# Mutating a nanobody against a Bradyrhizobium thioesterase superfamily protein

The starting design is a nanobody (VHH) modelled against a thioesterase superfamily protein from Bradyrhizobium, on a surface that draws on both ends of the target chain.

Target: MHQHQSSESYPLISDEKLRYADTDRLGHINNTVFAMLFETGYVELLYGDRAPKIDEQSLFRPTQLTIEFLGETAWPGAVKIGTRVREIRDSSVDLEQAMFQEHRCVATAKCTATLFNVATGQPCSLPPIVQHYLEQSLGST

Starting design: QVQLVETGGGLVQPGGSLRLSCTASGFIFKLLPMTWYRQAPGKQRELVAVILPDPSKTNYTDSVRGRFTISRDNTKNMVYLQMNSLKPEDTAVYYCNVGLRKSWGQGTQVTVSS

The two are predicted to dock like this:
Amino acid sequence: MHQHQSSESYPLISDEKLRYADTDRLGHINNTVFAMLFETGYVELLYGDRAPKIDEQSLFRPTQLTIEFLGETAWPGAVKIGTRVREIRDSSVDLEQAMFQEHRCVATAKCTATLFNVATGQPCSLPPIVQHYLEQSLGST
Amino acid sequence: QVQLVETGGGLVQPGGSLRLSCTASGFIFKLLPMTWYRQAPGKQRELVAVILPDPSKTNYTDSVRGRFTISRDNTKNMVYLQMNSLKPEDTAVYYCNVGLRKSWGQGTQVTVSS
């Protein structure tokens, strides 16, 4: 239930410095910015330095994103975004993410990223090297 | 803060054995996959073995399969690599890692030579 209470439970941690430009009049980060912050996490997972290079004919795209807002975030400061794999499917991967400010979970996300063939626009199977890599990001719930 | 300390390396003759240990902190050890990597001089760091939070679930790169065994002790926050039938091509610095975290230890040198 409370598996999102600590960034220490996530195999991948991304750090993001908050920007004043993203705040509302009360000094809190606008809710719409949270999707952009979570995006940095899954981009690091799928396309970061540790990720295998995928065929130019293939591209990950998010096909589902759900965000739960749990608390306010404030500028100045930074957030940590934890990303873990919940399930690896034939053409897609289900991700769970959590955002922390000063050890407090302020938002969570669930995302599905699907691999598509660029030329056909159709989902295609995850290469074995990608599946093996994603196993390094599996977490227990 | 993730801290990883690798030990157990050394100089060994071909056919010999070594057991590497990794002490880990700064994360919830029992919830995360653990991995051994190695890096030979002039080469990229390569995956050697992975063990999931369920210790019965392991995988190995082909060149070590059957010779190396990864294991973990979730009560002591330790991961091990038993290396048998060592070959000169196993010579490398060995690193443990957790998930895809960016922190690395200093590694432990394994040298296999006659």
């Amino acid at each position: 239930m409370h598996q999102h209470q600590s960034s220490e439970s996530y195999p991948l941690i991304s750090d993001e410095k908050l920007r004043y430009a993203d705040t509302d009049r009360l000094g809190h980060i606008n809710n719409t910015v949270f999707a952009m912050l979570f995006e940095t996490g899954y981009v690091e997972l799928l396309y970061g330095d540790r990720a295998p290079k995928i065929d130019e004919q293939s591209l990950f795209r998010p096909t589902q994103l759900t965000i739960e807002f749990l608390g306010e975030t404030a500028w100045p400061g930074a957030v940590k975004i934890g990303t873990r794999v919940r399930e690896i499917r034939d053409s897609s991967v289900d991700l769970e993410q959590a955002m922390f400010q000063e050890h407090r979970c302020v938002a969570t996300a669930k995302c599905t990223a699907t691999l598509f063939n660029v030329a056909t626009g159709q989902p295609c199977s995850l290469p074995p090297i990608v599946q093996h890599y994603l196993e390094q990001s599996l977490g227990s719930t | 803060q993730v801290q990883l300390v690798e030990t157990g390396g050394g100089l060994v003759q071909p056919g010999g054995s070594l057991r590497l240990s990794c002490t880990a902190s700064g994360f919830i050890f029992k919830l995360l996959p653990m991995t051994w990597y190695r890096q030979a001089p002039g080469k990229q760091r390569e995956l050697v073995a992975v063990i999931l939070p369920d210790p019965s679930k392991t995988n190995y790169t082909d060149s070590v399969r059957g010779r190396f065994t990864i294991s973990r002790d979730n009560t002591k926050n330790m991961v091990y690599l038993q290396m048998n039938s060592l070959k000169p091509e196993d010579t490398a610095v060995y690193y443990c890692n957790v998930g895809l975290r960016k922190s690395w230890g200093q590694g432990t040198q394994v040298t296999v030579s006659s």

All structures here are predictions, and each effect on binding is computed from the modelled interface rather than measured. Numbering is sequential along each chain and follows no antibody scheme.

The binder's CDR1 lays Ile28 and Leu32 along the target's N-terminal stretch, Glu8 to Pro11, while Leu31 and Pro33 meet the target's C-terminal end. In CDR2, Leu52 rests on target Leu138 and Asn59 hydrogen-bonds to target His132. CDR3 sets Leu100 among target Leu12, Arg50, Tyr133 and Gln136, runs Arg101 along the N-terminal stretch, and pairs Lys102 with target Glu44. The binder's framework Tyr37 hydrogen-bonds to target Arg50 and Gln136.

Round 1. Leu32→Phe changes a CDR1 side chain that lies against target Tyr10 and Pro11. The variant ranks far lower than the starting design, which is kept. No reliable pose emerges, so there are no new contacts to read. A rigid ring may be hard to accommodate beside these two cyclic residues.

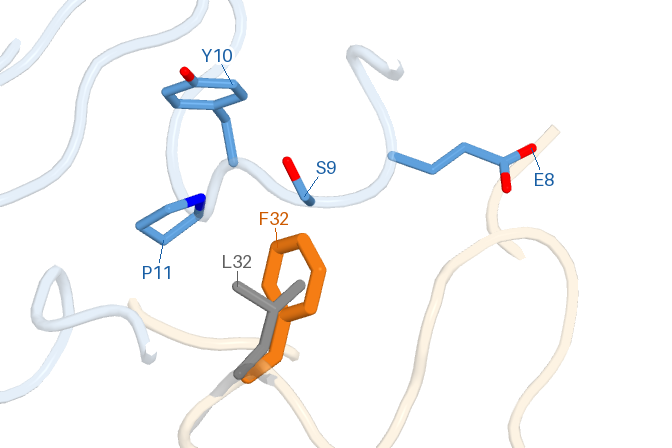
Leu32→Phe overlaid on the earlier pose near target Glu8, Ser9, Tyr10 and Pro11, with the old side chain gray, the new one orange and target residues blue. The close-ups each come from a single predicted structure, whose polar contacts are dashed; the text follows the consensus of the predictions, so the two can differ.

Round 2. Gly26→Asp/Leu32→Phe/Asn97→Tyr alters a glycine that grazes target Glu8, the same leucine, and a CDR3 asparagine hydrogen-bonded to target Arg50. It underperforms badly in silico and is dropped. The binder's placement is again uncertain. Phe32 alone did as much, so little can be said of the other two mutations.

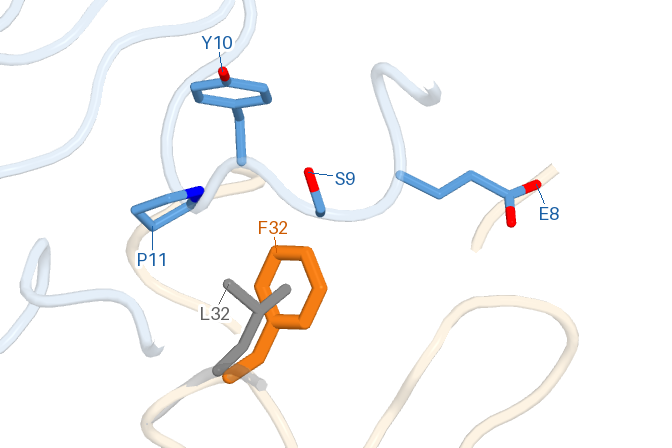
Leu32→Phe from this variant, overlaid on the earlier pose beside target Glu8 to Pro11.

Round 3. Leu31→Asn replaces a CDR1 residue that holds target Ser140 through a hydrogen bond between backbones. The mutation is expected to enhance affinity and is carried forward. Asn31 keeps that bond and adds another to Ser140. An amide probably suits this polar end of the target better than a hydrocarbon side chain, which cannot hydrogen-bond.

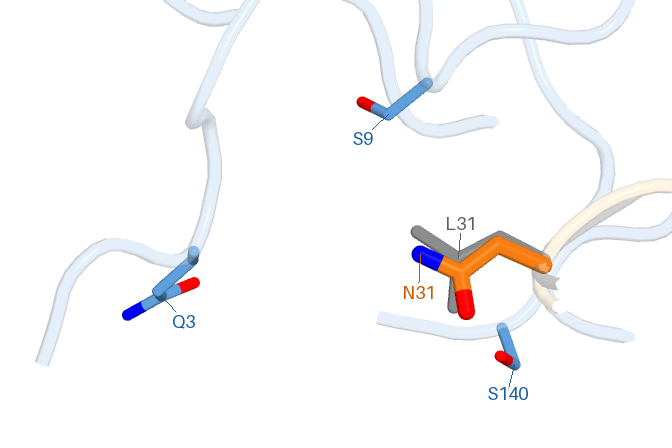
Leu31→Asn with target Gln3, Ser9 and Ser140.

Round 4. Val50→Thr changes a CDR2 residue in only glancing contact with target His132 and Gln136. This variant ranks higher and becomes the best design so far. Thr50 hydrogen-bonds to His132, and binder Lys102 gains a bond to the backbone of target Ile13. The likely benefit is a hydroxyl added without giving up valine's branched shape.

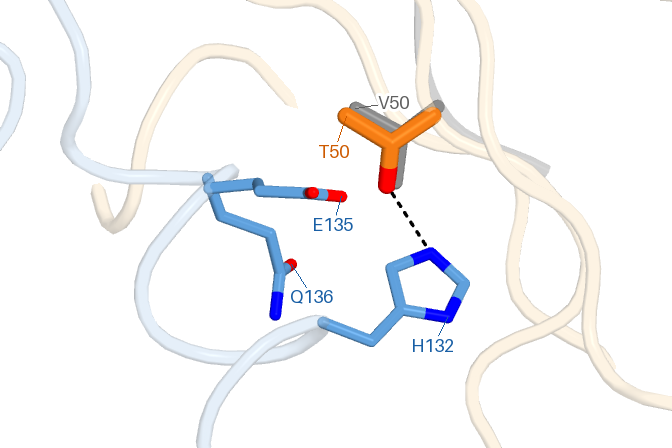
Val50→Thr with target His132, Glu135 and Gln136.

Round 5. Arg101→His replaces a CDR3 residue that bonds to the backbone of target Glu8, Tyr10 and Pro11, leans on Ile13, and reaches Arg50 through its own backbone. The variant is predicted to bind more weakly, so arginine stays. His101 retains only the Arg50 bond, and binder Leu32 loses touch with target Tyr10. The imidazole ring may sit awkwardly along the N-terminal stretch.

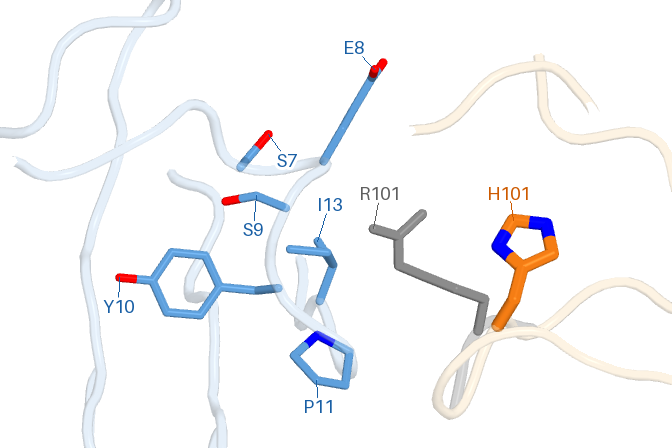
Arg101→His beside target Ser7 to Pro11 and Ile13.

Round 6. Pro33→Ile/Thr35→Val/Arg101→Gln involves both CDR1 and CDR3. Pro33 rests on target Gln136 and Leu138, Thr35 touches and hydrogen-bonds to Gln136, and Arg101 follows the N-terminal stretch. The combination ranks far below the best design so far and is set aside. It yields no trustworthy pose. Valine lacks threonine's hydroxyl and isoleucine adds bulk, but the loss cannot be assigned to any one mutation.

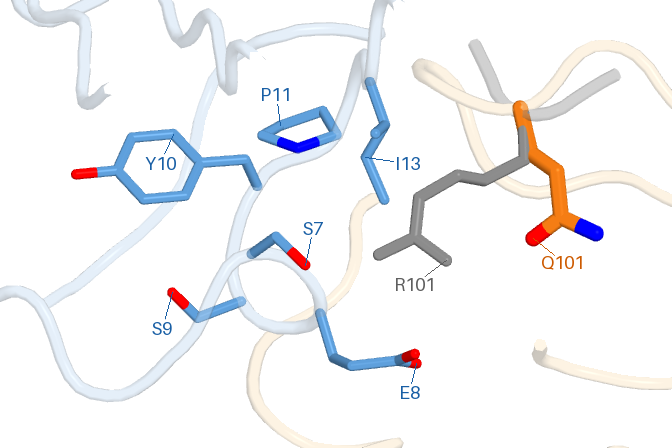
Arg101→Gln overlaid on the earlier pose, with target Ser7 to Pro11 and Ile13.

Round 7. Leu32→Met/Pro33→Ala/Leu52→Arg changes three packing residues: Leu32 on target Tyr10 and Pro11, Pro33 on Gln136 and Leu138, and Leu52 on Glu135 and Leu138. The variant outperforms the best design so far in silico, and all three mutations are carried forward. Met32 keeps leucine's partners, perhaps because a flexible chain adapts where a ring cannot. Ala33 still touches Gln136, Arg52 keeps the old packing and adds a salt bridge to Glu135, and binder Pro53 now meets target Gly139. Which mutation supplies the gain is unresolved.

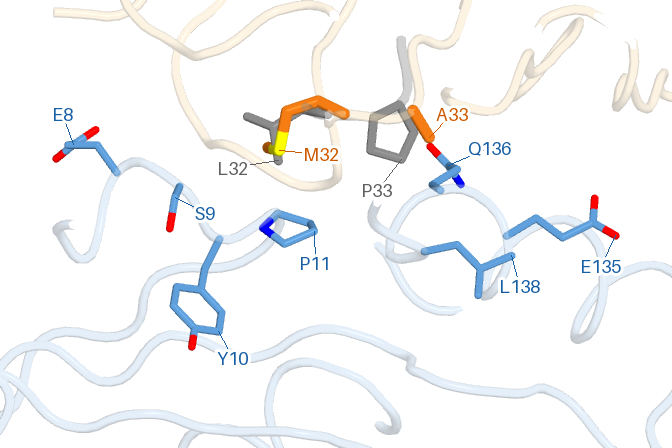
Leu32→Met/Pro33→Ala with target Glu8 to Pro11, Glu135, Gln136 and Leu138.

Round 8. Arg52→His exchanges the new arginine, which lies against target Glu135 and Leu138 and pairs with the glutamate's charge. The result is predicted to bind more tightly, and His52 is adopted. It touches both residues without the salt bridge. Binder Ala33 gains a backbone bond to Leu138, and binder Pro53 shifts from Gly139 to Leu138. At target Gln136, the binder's Tyr37 gains packing, Thr50 loses it, and Thr35 loses its hydrogen bond. A shorter side chain plausibly lets both loops settle around Leu138, outweighing the lost charge pair.

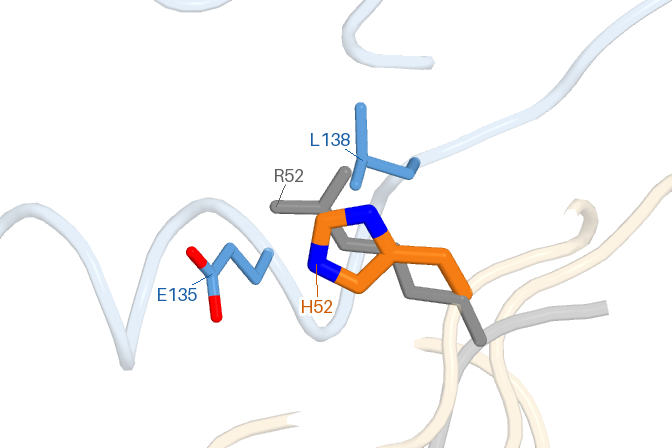
Arg52→His with target Glu135 and Leu138.

Round 9. Thr50→Ser removes a methyl group from the residue that hydrogen-bonds to target His132 and touches Glu135. This is expected to reduce affinity sharply, and threonine is retained. Ser50 makes no lasting contact, and the backbone bonds from binder Asn31 and Ala33 to target Ser140 and Leu138 disappear, although CDR3 gains contacts near the target's N-terminus. A hydroxyl alone seems insufficient; threonine's branch probably orients it and supplies packing.

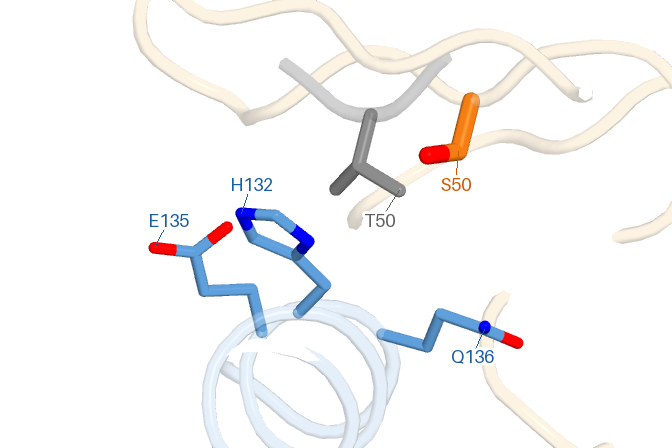
Thr50→Ser with target His132, Glu135 and Gln136.

Round 10. Asn59→Gly/Val98→Asp/Leu100→Lys spans CDR2 and CDR3. Asn59 touches target His132 and hydrogen-bonds to Glu135, and Val98 brushes target Pro11. Leu100 nestles against target Tyr133 and Gln136 while its backbone bonds to Pro11 and Arg50. The variant ranks far lower and is discarded. No dependable complex is predicted. Placing a charge in leucine's packing site could be costly, though the accompanying mutations may matter too.

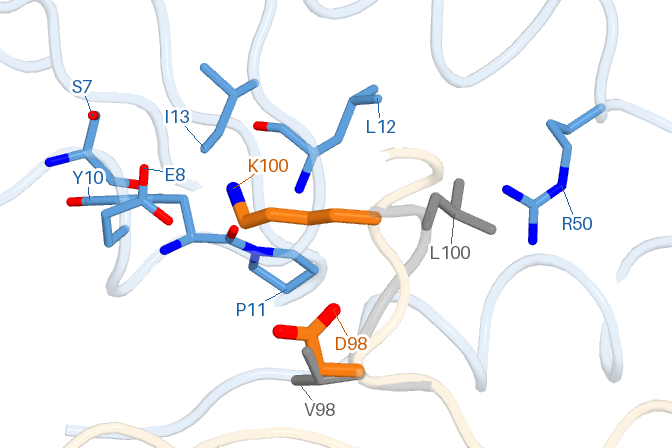
Val98→Asp/Leu100→Lys overlaid on the earlier pose, with target Ser7, Glu8, Tyr10 to Ile13 and Arg50.

Round 11. Gly26→Asn/Asn59→Tyr/Leu100→Trp enlarges the glycine near target Glu8, the asparagine on His132 and Glu135, and the leucine on Tyr133 and Gln136. In silico it underperforms by a wide margin, leaving the best design so far unchanged. The binder cannot be placed with confidence. Crowding by the aromatic side chains is possible, but neither is tested alone.

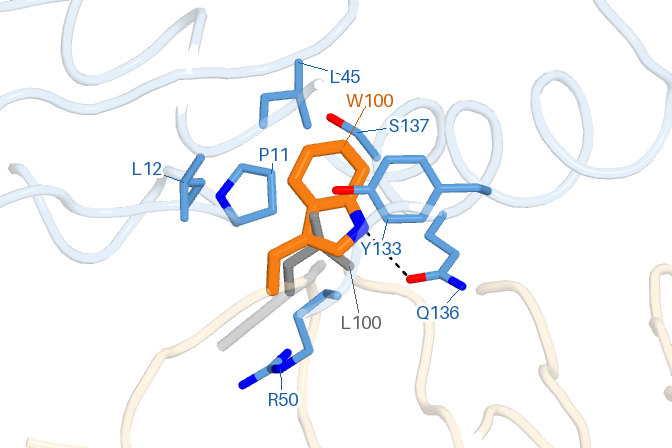
Leu100→Trp among target Pro11, Leu12, Leu45, Arg50, Tyr133, Gln136 and Ser137.

Round 12. Arg101→Ser shortens a residue that now touches target Glu8 and Ile13, forming a salt bridge with Glu8 and a hydrogen bond to its backbone. The variant ranks about level, and arginine remains. Ser101 touches target Pro11 and bonds through its backbone to Arg50. Binder Met32 trades target Ser9 and Tyr10 for Gly139, Ala33 and Pro53 gain C-terminal packing, and Leu100 loses its bond to Pro11. These exchanges may cancel out, suggesting that histidine's problem in round 5 is more its shape than the missing charge.

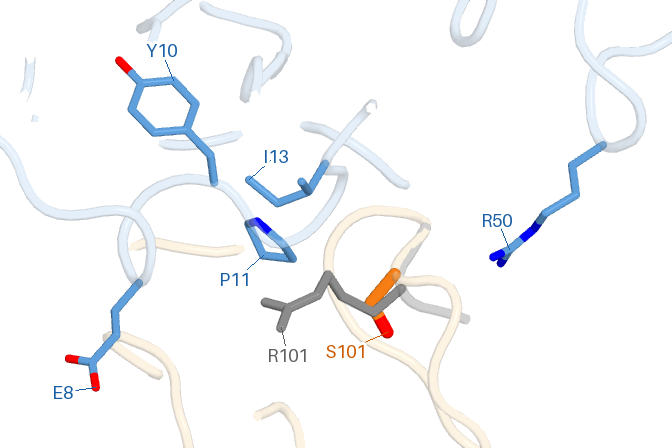
Arg101→Ser with target Glu8, Tyr10, Pro11, Ile13 and Arg50.

Round 13. Pro53→Tyr replaces the CDR2 proline resting on target Leu138. Weaker binding is predicted, so proline stays. Tyr53 spreads across target Leu138, Gly139 and Ser140, and binder Arg101 gains a backbone bond to target Arg50. These added contacts do not explain the decline; proline's restraint on the loop may be worth more.

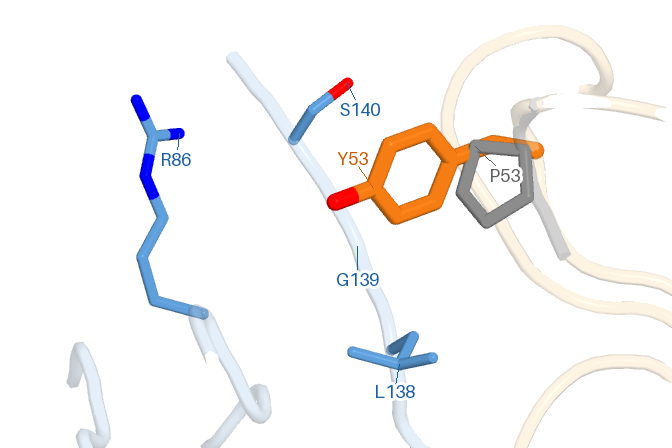
Pro53→Tyr with target Arg86, Leu138, Gly139 and Ser140.

Round 14. Leu100→Asn puts a polar group of similar size where leucine meets target Tyr133 and Gln136. It ranks lower and is not kept. Asn100 preserves the backbone bonds, touches target Leu12, Arg50 and Tyr133, and hydrogen-bonds to Tyr133 and Ser137. Binder Ile28 and Gly99 gain backbone bonds, but Arg101 loses its bonds to target Glu8 and Pro53 leaves Leu138. The new bonds may not repay the cost of stripping water from an amide.

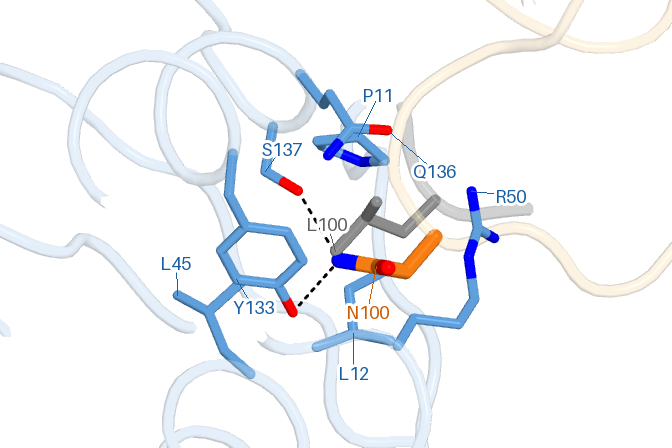
Leu100→Asn among target Pro11, Leu12, Leu45, Arg50, Tyr133, Gln136 and Ser137.

Round 15. Leu100→Pro alters both that packing side chain and the backbone that bonds to target Pro11 and Arg50. Affinity is expected to fall steeply, and leucine is retained. Pro100 merely touches Arg50, with both backbone bonds and the Tyr133 and Gln136 packing gone. Its neighbours gain backbone bonds, but binder Arg101 again loses its bonds to target Glu8. Proline has no amide hydrogen and little reach, which probably undermines both of leucine's roles.

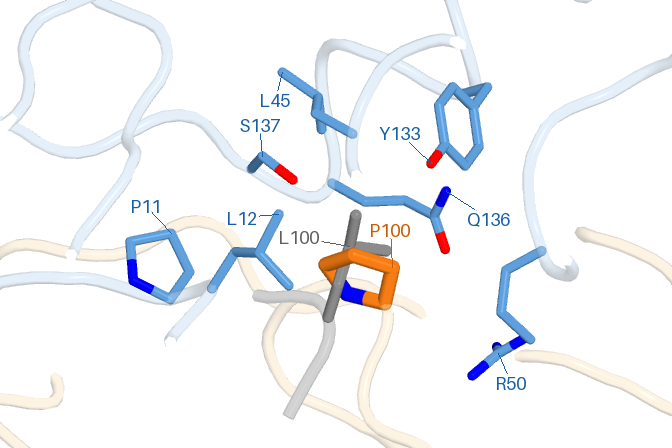
Leu100→Pro among target Pro11, Leu12, Leu45, Arg50, Tyr133, Gln136 and Ser137.

The best design overall comes from round 8 and carries Leu31→Asn/Leu32→Met/Pro33→Ala/Val50→Thr/Leu52→His. It ranks far higher than the start, with a confidently predicted interface.

Final design: QVQLVETGGGLVQPGGSLRLSCTASGFIFKNMAMTWYRQAPGKQRELVATIHPDPSKTNYTDSVRGRFTISRDNTKNMVYLQMNSLKPEDTAVYYCNVGLRKSWGQGTQVTVSS

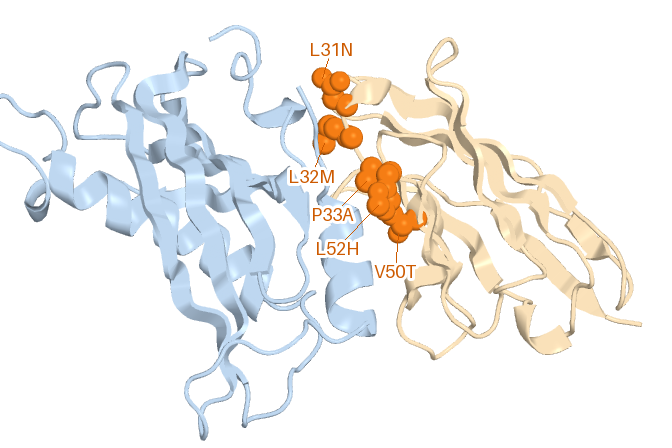
The whole final complex, with the target pale blue, the binder pale orange and side chains that differ from the start as orange spheres.

The predictions favor a binder that grips both ends of this target. On the C-terminal side, they prefer compact polar residues: Asn31 at target Ser140, branched Thr50 at His132, and His52 against Glu135 and Leu138. Binder Ala33 and Pro53 also close around Leu138, while flexible Met32 covers target Ser9 to Pro11, though neither Met32 nor Ala33 is tested alone. Between the two ends, binder position 100 does best as leucine, combining nonpolar packing with backbone hydrogen bonds. Position 101 accepts arginine or serine. Binder Tyr37, Asn59 and Lys102 add polar links whose separate worth is untested.

The predictions disfavor aromatic rings at binder positions 32, 53 and 101, serine at 50, and asparagine or proline at 100. At this modelled site, an extra hydrogen bond or salt bridge seems to help only when the side chain also fits.